The target is molybdopterin-guanine dinucleotide biosynthesis protein B from a Syntrophomonadaceae bacterium.

Target sequence: MRLIPVISFVGRHNSGKTSVLEKVVQVLSEGGFRVGIIKHSSEQFDIDVPEKDTFRLAKAGAKALTISSASRFAYYRDVEREMSLTELVALLGDELDIIITEGYKREDRPKIEVARREISTELIKPSNLTALVTDFPVDKEIGVPVFGFHEIEEISRFIVDNFLQNHVR

Starting minibinder sequence: MDALERAKMLLKNIGNMSKEEMEKEMKEVYELMKEAGFKADIMYDYGERQFKNAKDLEEKKEAFKRFLERVIAVVERRQRQ

In silico complex, binder last:
Amino acid sequence: MRLIPVISFVGRHNSGKTSVLEKVVQVLSEGGFRVGIIKHSSEQFDIDVPEKDTFRLAKAGAKALTISSASRFAYYRDVEREMSLTELVALLGDELDIIITEGYKREDRPKIEVARREISTELIKPSNLTALVTDFPVDKEIGVPVFGFHEIEEISRFIVDNFLQNHVR
Amino acid sequence: MDALERAKMLLKNIGNMSKEEMEKEMKEVYELMKEAGFKADIMYDYGERQFKNAKDLEEKKEAFKRFLERVIAVVERRQRQ
């Protein structure tokens, strides 16, 4: 049985977690690793654009839509209640090497916290913290590696080394 | 022979390779990728670790196969851009 590892990037609003994650995804993708992303949003969102046929059909009342091409597929729908992280992981399928979430700090998954001095030097310190990405000094007693924002290669290697080690059939 | 052509050739020939041949070829493909400007260090280090940690020859062949598949995917993606 193959289990796809799931890890989380967490941090305060505007801490730079999306920027770091974007660069990490680029490095992992350049290394041939297949990366899935799950992002938590506390606000309503639209993923489609007004000019698209699918946007118009959704506004007309369609509750679920699919668009498909030779190289890409998209699916979205209204929900009555928020899907769980477990349900979302299952939705992404099993053709991935790793799933990285942005958010879900309270889930029981390994976490990388991103903190920027400009926003706050008070760390969240979620359960299962495995590494920090900061632009300020951190007490050695934190017990996990600390990376700077420029150390994208090192963060990416840490992820590969610590979460992709068991590729069992 | 570039990294893509070599990876495809090796993929067809894994069944008859020794562990020493596979390890040597992983390094050769990695060097070809670097010569072509790919950032392959993480890919190679991961692949080599999976290969060394594999418990038997069949699993070593699987690790080598997956390494070659990652090489092909990366090089083909650049060619399409």

All structures here are models, and every effect on binding is a computed estimate that no experiment has tested.

## Variant 1

The substitution p.Ala73Arg replaces a residue on the binder's helix 4 that has no steady target contact. The variant is predicted to bind more tightly and becomes the current lead. Arg73 hydrogen-bonds to the backbone of target Gly32 and packs against target Arg34, while binder Val74 gains contact with target Gly31. Arginine's reach and hydrogen-bond donors probably outweigh the nearby like charge.

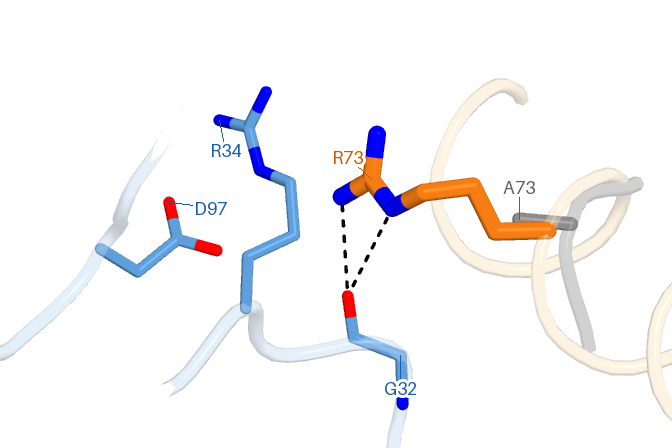
p.Ala73Arg near target Gly32, Arg34 and Asp97, with the old side chain gray, the new one orange and target residues blue. Dashes in these pictures mark polar contacts in a single prediction; some don't hold up in repeat predictions, and the text doesn't count them.

## Variant 2

In p.Met43Ser+p.Arg73Asp+p.Arg77Tyr, the outgoing Met43, on helix 3, rests on target Gly31. Arg73 holds target Gly32 and Arg34, and Arg77, on helix 4, grazes target Ser29 and Glu30. Predicted binding is about unchanged, so the lead stays. Ser43 hydrogen-bonds to the Gly31 backbone and also touches target Phe33, Asp73 keeps only marginal contact, and Tyr77 makes none consistently. One backbone bond may compensate for the other.

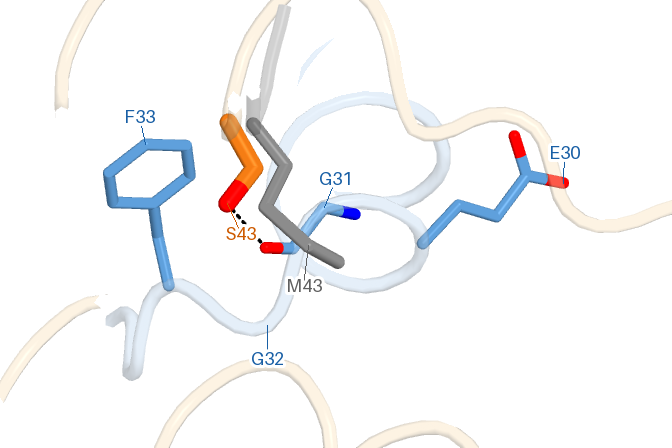
p.Met43Ser beside target Glu30, Gly31, Gly32 and Phe33.

## Variant 3

With p.Arg73Glu, the charge reverses on the side chain that meets target Gly32 and Arg34. This is predicted to weaken binding and is dropped. Glu73 still packs on Arg34, but the Gly32 bond and binder Val74's contact disappear, although binder Arg77 now bonds to the target Ser29 backbone. An acid looks attractive beside Arg34, yet a carboxylate cannot donate a hydrogen bond to a backbone carbonyl, which may matter more.

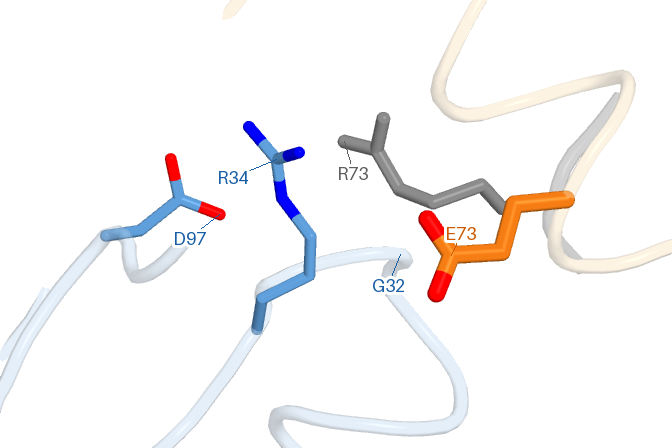
p.Arg73Glu with target Gly32, Arg34 and Asp97.

## Variant 4

On helix 3, p.Tyr46Phe removes the hydroxyl from a ring that packs on target Phe33, Val160 and Leu164 and hydrogen-bonds to the Leu164 backbone. The prediction is about level with the current lead, which is retained. Phe46 loses the bond, keeps the packing and adds target Gln165, while binder Arg73 gains a salt bridge to target Asp97. In this setting, the ring appears to do most of the work.

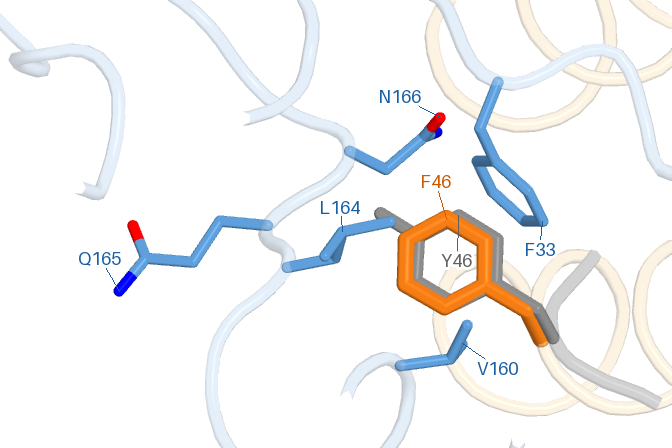
p.Tyr46Phe among target Phe33, Val160, Leu164, Gln165 and Asn166.

## Variant 5

Three helix 4 arginines change in p.Arg66Gln+p.Arg73Lys+p.Arg77Lys. In the lead, Arg66 has no steady partner, Arg73 binds target Gly32 and Arg34, and Arg77 brushes target Ser29 and Glu30. The variant comes out far behind in the prediction and is discarded. Gln66 touches target His167, Lys77 has no lasting contact, and Lys73 keeps the like charge near Arg34 without the bond or packing. Positive charge alone may not replace arginine's flat guanidinium group, though the three effects cannot be separated.

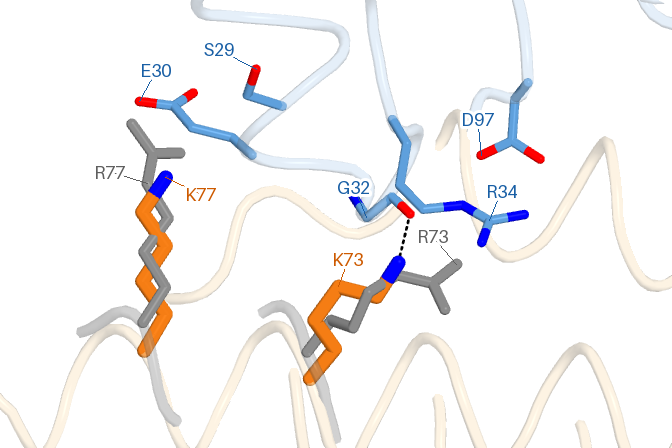
p.Arg73Lys+p.Arg77Lys with target Ser29, Glu30, Gly32, Arg34 and Asp97.

## Variant 6

The substitution p.Met43Gln puts an amide in place of the methionine lying against target Gly31. Predicted affinity barely moves, and the lead is unchanged. Gln43 packs on both Gly31 and target Phe33, suggesting that a polar chain of similar length can cover this loop in the present design.

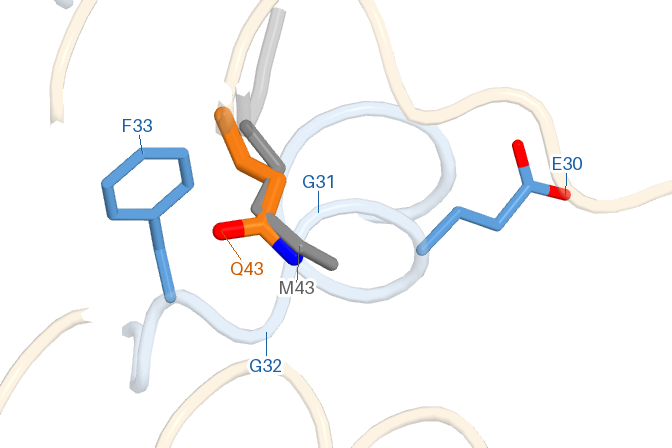
p.Met43Gln next to target Glu30, Gly31, Gly32 and Phe33.

## Variant 7

Here p.Arg73Asp appears alone, replacing the arginine that contacts target Gly32 and Arg34. It is expected to reduce affinity and is not kept. Asp73 seems too short to make steady contact, and binder Val74 leaves target Gly31; a new bond from binder Arg77 to the target Ser29 backbone does not make up for this. The companion substitutions in variant 2 therefore probably masked a cost.

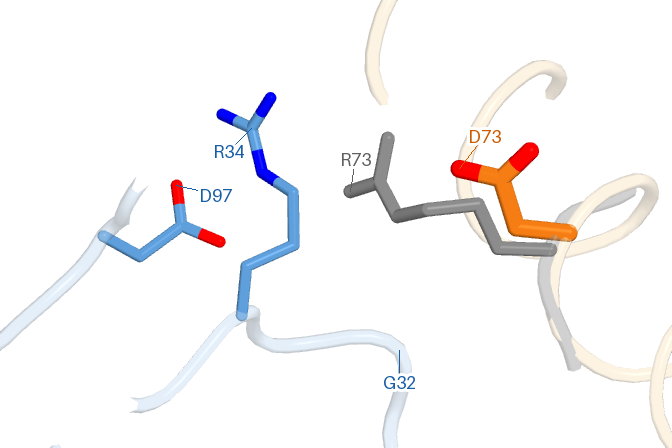
p.Arg73Asp with target Gly32, Arg34 and Asp97.

## Variant 8

In p.Ile42Leu+p.Asp45Lys+p.Arg73Asn, two helix 3 residues change along with Arg73, the partner of target Gly32 and Arg34. Ile42 packs on target Arg157 and Val160, and Asp45 forms a salt bridge with Arg157. The combination is predicted to impair binding greatly, and the lead stands. Leu42 keeps the packing and adds target Phe33. Lys45 pairs with target Asp161 but sets a positive charge beside Arg157, and Asn73 scarcely reaches Gly32. Repulsion and lost reach may both contribute.

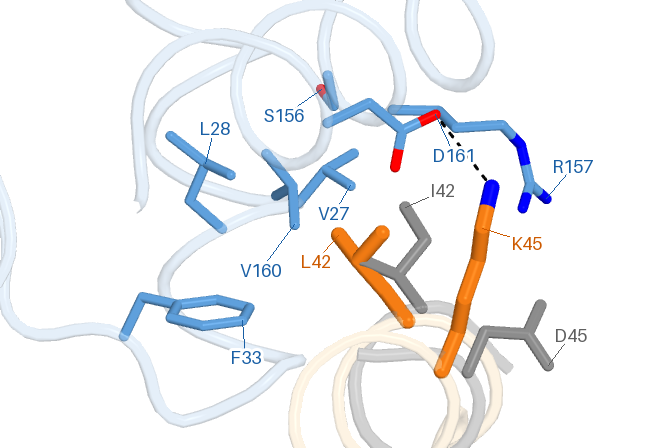
p.Ile42Leu+p.Asp45Lys near target Val27, Leu28, Phe33, Ser156, Arg157, Val160 and Asp161.

## Variant 9

The substitution p.Asn53Lys alters a helix 3 residue with no steady target contact. Binding is predicted to stay much the same, so the lead does too. Lys53 also finds no partner, which likely explains the indifference.

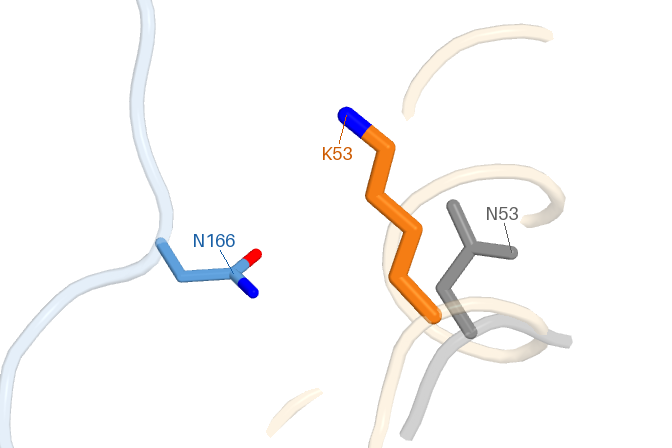
p.Asn53Lys and target Asn166.

## Variant 10

With p.Ile42Gln, a polar residue replaces the branched hydrocarbon resting on target Arg157 and Val160. The variant is predicted to bind far more weakly and is set aside. Gln42 loses both contacts and touches target Phe33 instead, while binder Val74 loses target Gly31. As a single substitution, this is good evidence that position 42 needs nonpolar packing against the target helix.

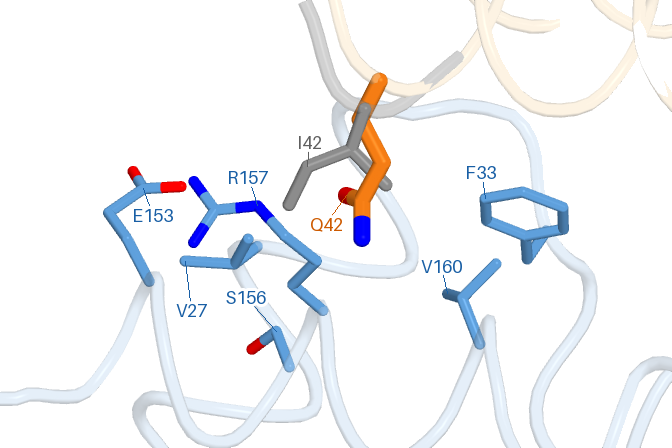
p.Ile42Gln among target Val27, Phe33, Glu153, Ser156, Arg157 and Val160.

## Variant 11

The set p.Met43Lys+p.Arg66Gln+p.Arg70Gln replaces Met43, which lies on target Gly31, the unengaged Arg66, and Arg70, which packs from helix 4 on target Gly32 and Phe33. A large drop in affinity is expected, and the lead is retained. Lys43 only skims the loop and Gln66 remains unengaged, but Gln70 keeps its packing and adds a bond to the Gly31 backbone. These contacts do not readily explain so large a loss.

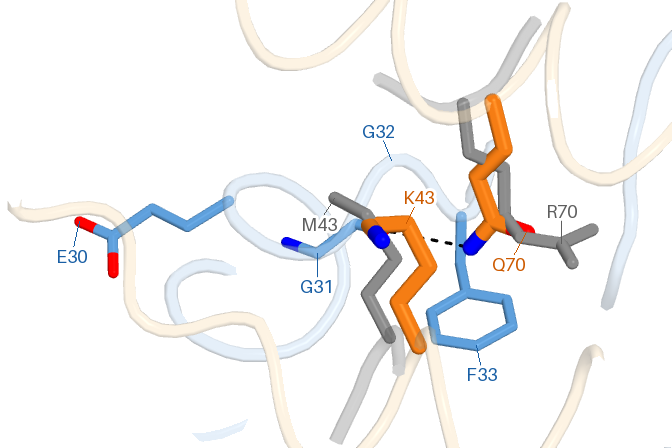
p.Met43Lys+p.Arg70Gln beside target Glu30, Gly31, Gly32 and Phe33.

## Variant 12

In p.Gln50Leu+p.Arg66Gly+p.Arg77Tyr, the outgoing Gln50, on helix 3, grazes target Gln165 and Asn166. Arg66 has no steady contact, and Arg77 brushes target Ser29 and Glu30. The variant comes out ahead in the prediction, and all three substitutions enter the current lead.

Leu50 packs on target Asn166, His167 and Val168, whereas Gly66 and Tyr77 make no steady contact. Binder Arg49 gains hydrogen bonds to target Asn166 and the Val160 backbone, and binder Asn53 bonds to the Asn166 backbone, although binder Val74 loses its packing on target Gly31. Leucine may give the target's C-terminal loop a nonpolar surface to settle on, but its contribution is not isolated.

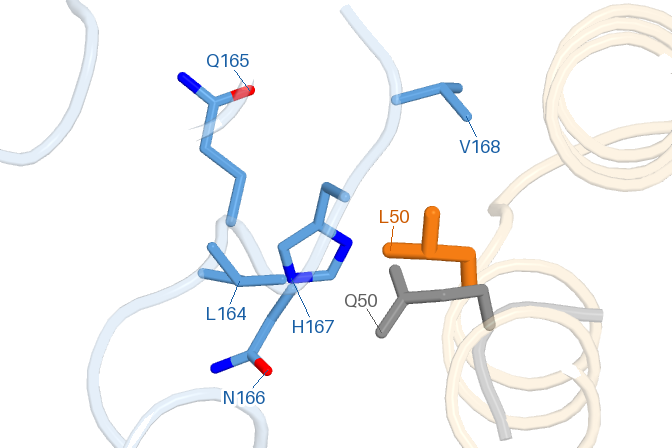
p.Gln50Leu with target Leu164, Gln165, Asn166, His167 and Val168.

## Variant 13

The combination p.Arg49Lys+p.Asn53Gln+p.Asp56Asn makes three conservative exchanges. Arg49 forms a salt bridge with target Asp161 and hydrogen-bonds to target Val160 and Asn166. Asn53 bonds to the Asn166 backbone, and Asp56, in a binder loop, has no steady contact. The set is predicted to weaken binding and is dropped. Lys49 and Gln53 barely reach their partners, Asn56 stays unengaged, and binder Leu50 loses target His167. This network probably depends on precise side-chain length and donor geometry.

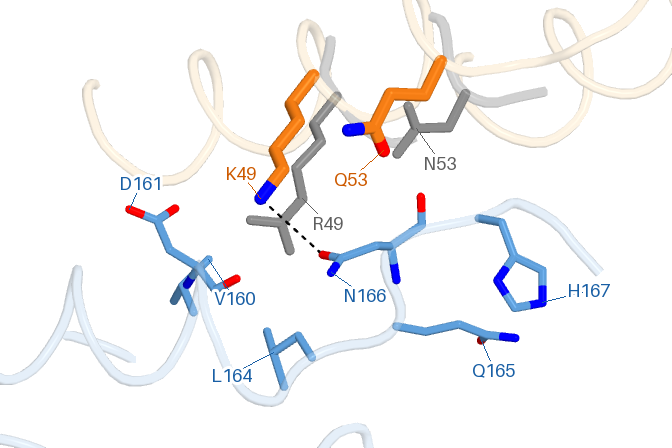
p.Arg49Lys+p.Asn53Gln near target Val160, Asp161, Leu164, Gln165, Asn166 and His167.

## Variant 14

In p.Asp41Met+p.Arg70Ala+p.Arg73Asn, the original Asp41, on helix 3, grazes target Arg157, while Arg70 and Arg73 together cover target Gly32, Phe33 and Arg34. This variant falls far behind in the prediction, leaving the lead in place. The modeled complex is too uncertain to assign new contacts. Shortening both arginines plausibly removes much of helix 4's hold.

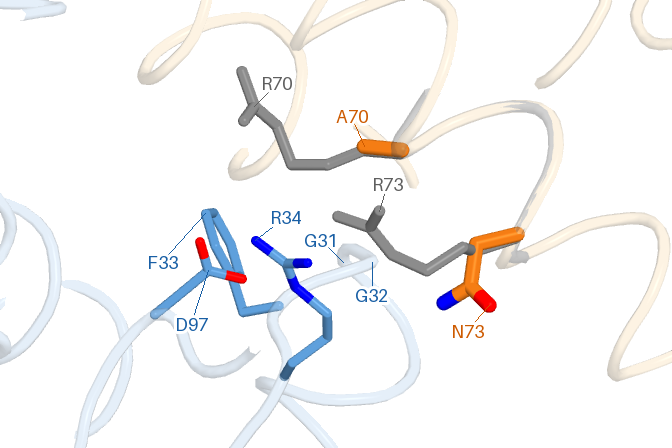
p.Arg70Ala+p.Arg73Asn, overlaid on the earlier design's pose, with target Gly31, Gly32, Phe33, Arg34 and Asp97.

## Variant 15

The substitution p.Met43Gln returns on the newer lead, where Met43 still packs on target Gly31. It is predicted to impair binding and is not adopted. Gln43 keeps Gly31 but, unlike in variant 6, does not add target Phe33. Binder Glu59 loses target Val168, while several contacts appear elsewhere. The contacts give no clear cause, but the effect evidently depends on the surrounding design.

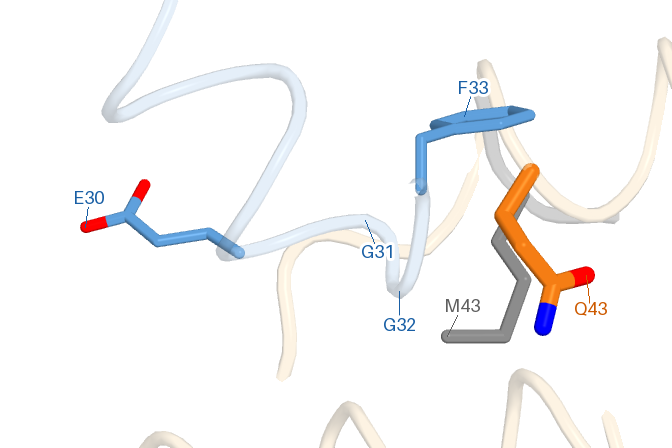
p.Met43Gln alongside target Glu30, Gly31, Gly32 and Phe33.

## Variant 16

In p.Tyr46Phe+p.Glu62Ala+p.Ala63Ser, the outgoing Tyr46 packs on target Phe33, Val160 and Leu164 and now bonds to the target Gln165 backbone. On helix 4, Glu62 packs on target Val168 and Ala63 grazes it. Weaker binding is predicted, so the lead holds. Phe46 keeps the packing without the bond, Ala62 and Ser63 make no steady contact, and binder Arg49 loses its bonds to target Val160 and Asn166. The target's C-terminal loop may be less well held; since p.Tyr46Phe was neutral earlier, the hydroxyl alone cannot be blamed.

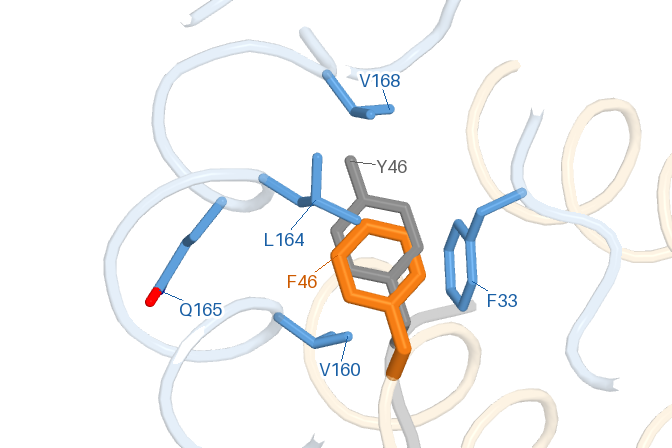
p.Tyr46Phe with target Phe33, Val160, Leu164, Gln165 and Val168.

## Variant 17

The set p.Lys39Tyr+p.Ile42Met+p.Arg70Leu changes a loop lysine that brushes target Glu30, the isoleucine on target Phe33, Arg157 and Val160, and the arginine on target Gly32 and Phe33. It is expected to reduce affinity sharply and is discarded. No reliable binding arrangement emerges. Disturbing both of these Phe33 partners may be responsible, which would suggest that hydrophobicity alone is insufficient.

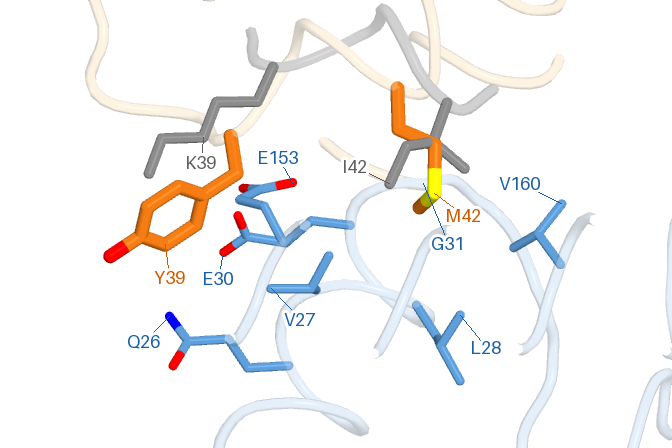
p.Lys39Tyr+p.Ile42Met near target Gln26, Val27, Leu28, Glu30, Gly31, Glu153 and Val160.

## Variant 18

In p.Ile42Tyr+p.Asn53Gln+p.Val74Arg, the original Ile42 sits against target Phe33, Arg157 and Val160. Asn53 bonds to target Asn166, and Val74, on helix 4, skims the target from Ser29 to Gly32. The variant is predicted to bind much more weakly and is not carried forward. Its placement on the target is uncertain, so crowding by the bulkier Tyr42 and Arg74 is only a possible explanation.

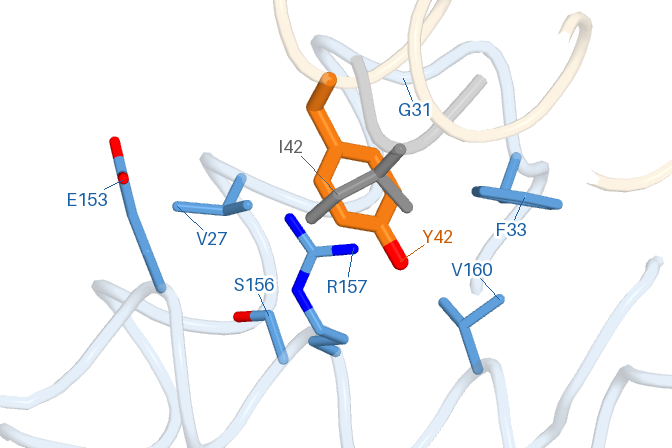
p.Ile42Tyr among target Val27, Gly31, Phe33, Glu153, Ser156, Arg157 and Val160.

## What the predictions favor

The best design overall is variant 12, carrying p.Gln50Leu+p.Arg66Gly+p.Ala73Arg+p.Arg77Tyr. It is predicted to bind far more tightly than the starting design, with a confidently modeled interface.

Final sequence: MDALERAKMLLKNIGNMSKEEMEKEMKEVYELMKEAGFKADIMYDYGERLFKNAKDLEEKKEAFKGFLERVIRVVEYRQRQ

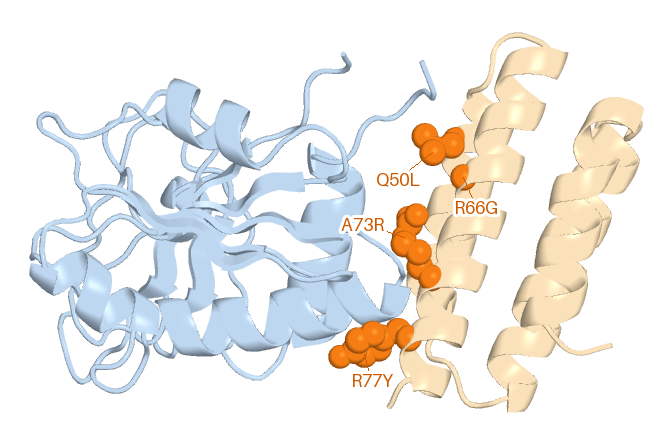
The final complex, with the target pale blue, the binder pale orange and side chains that differ from the start as orange spheres.

At the center, the predictions favor a compact nonpolar residue at binder position 42 and an aromatic ring at 46, both against target Phe33 and Val160. Beside them, Asp45 and Arg49 complement target Arg157 and Asp161.

Along the target's Gly31 to Arg34 stretch, they favor binder Met43, Arg70 and Arg73. The last has the clearest support, apparently because it combines reach with a backbone hydrogen bond. At the target's C-terminal loop, the preferred arrangement has nonpolar Leu50, hydrogen bonds from Arg49 and Asn53, and Glu59 and Glu62 against target Val168, though the evidence comes from grouped substitutions.

The predictions argue against glutamine at 42 and against an acid at 73, despite the neighboring target Arg34. Lysine at 45, 49 or 73, tyrosine at 42 and any replacement of Arg70 also warrant caution, though each appears only in unfavorable combinations.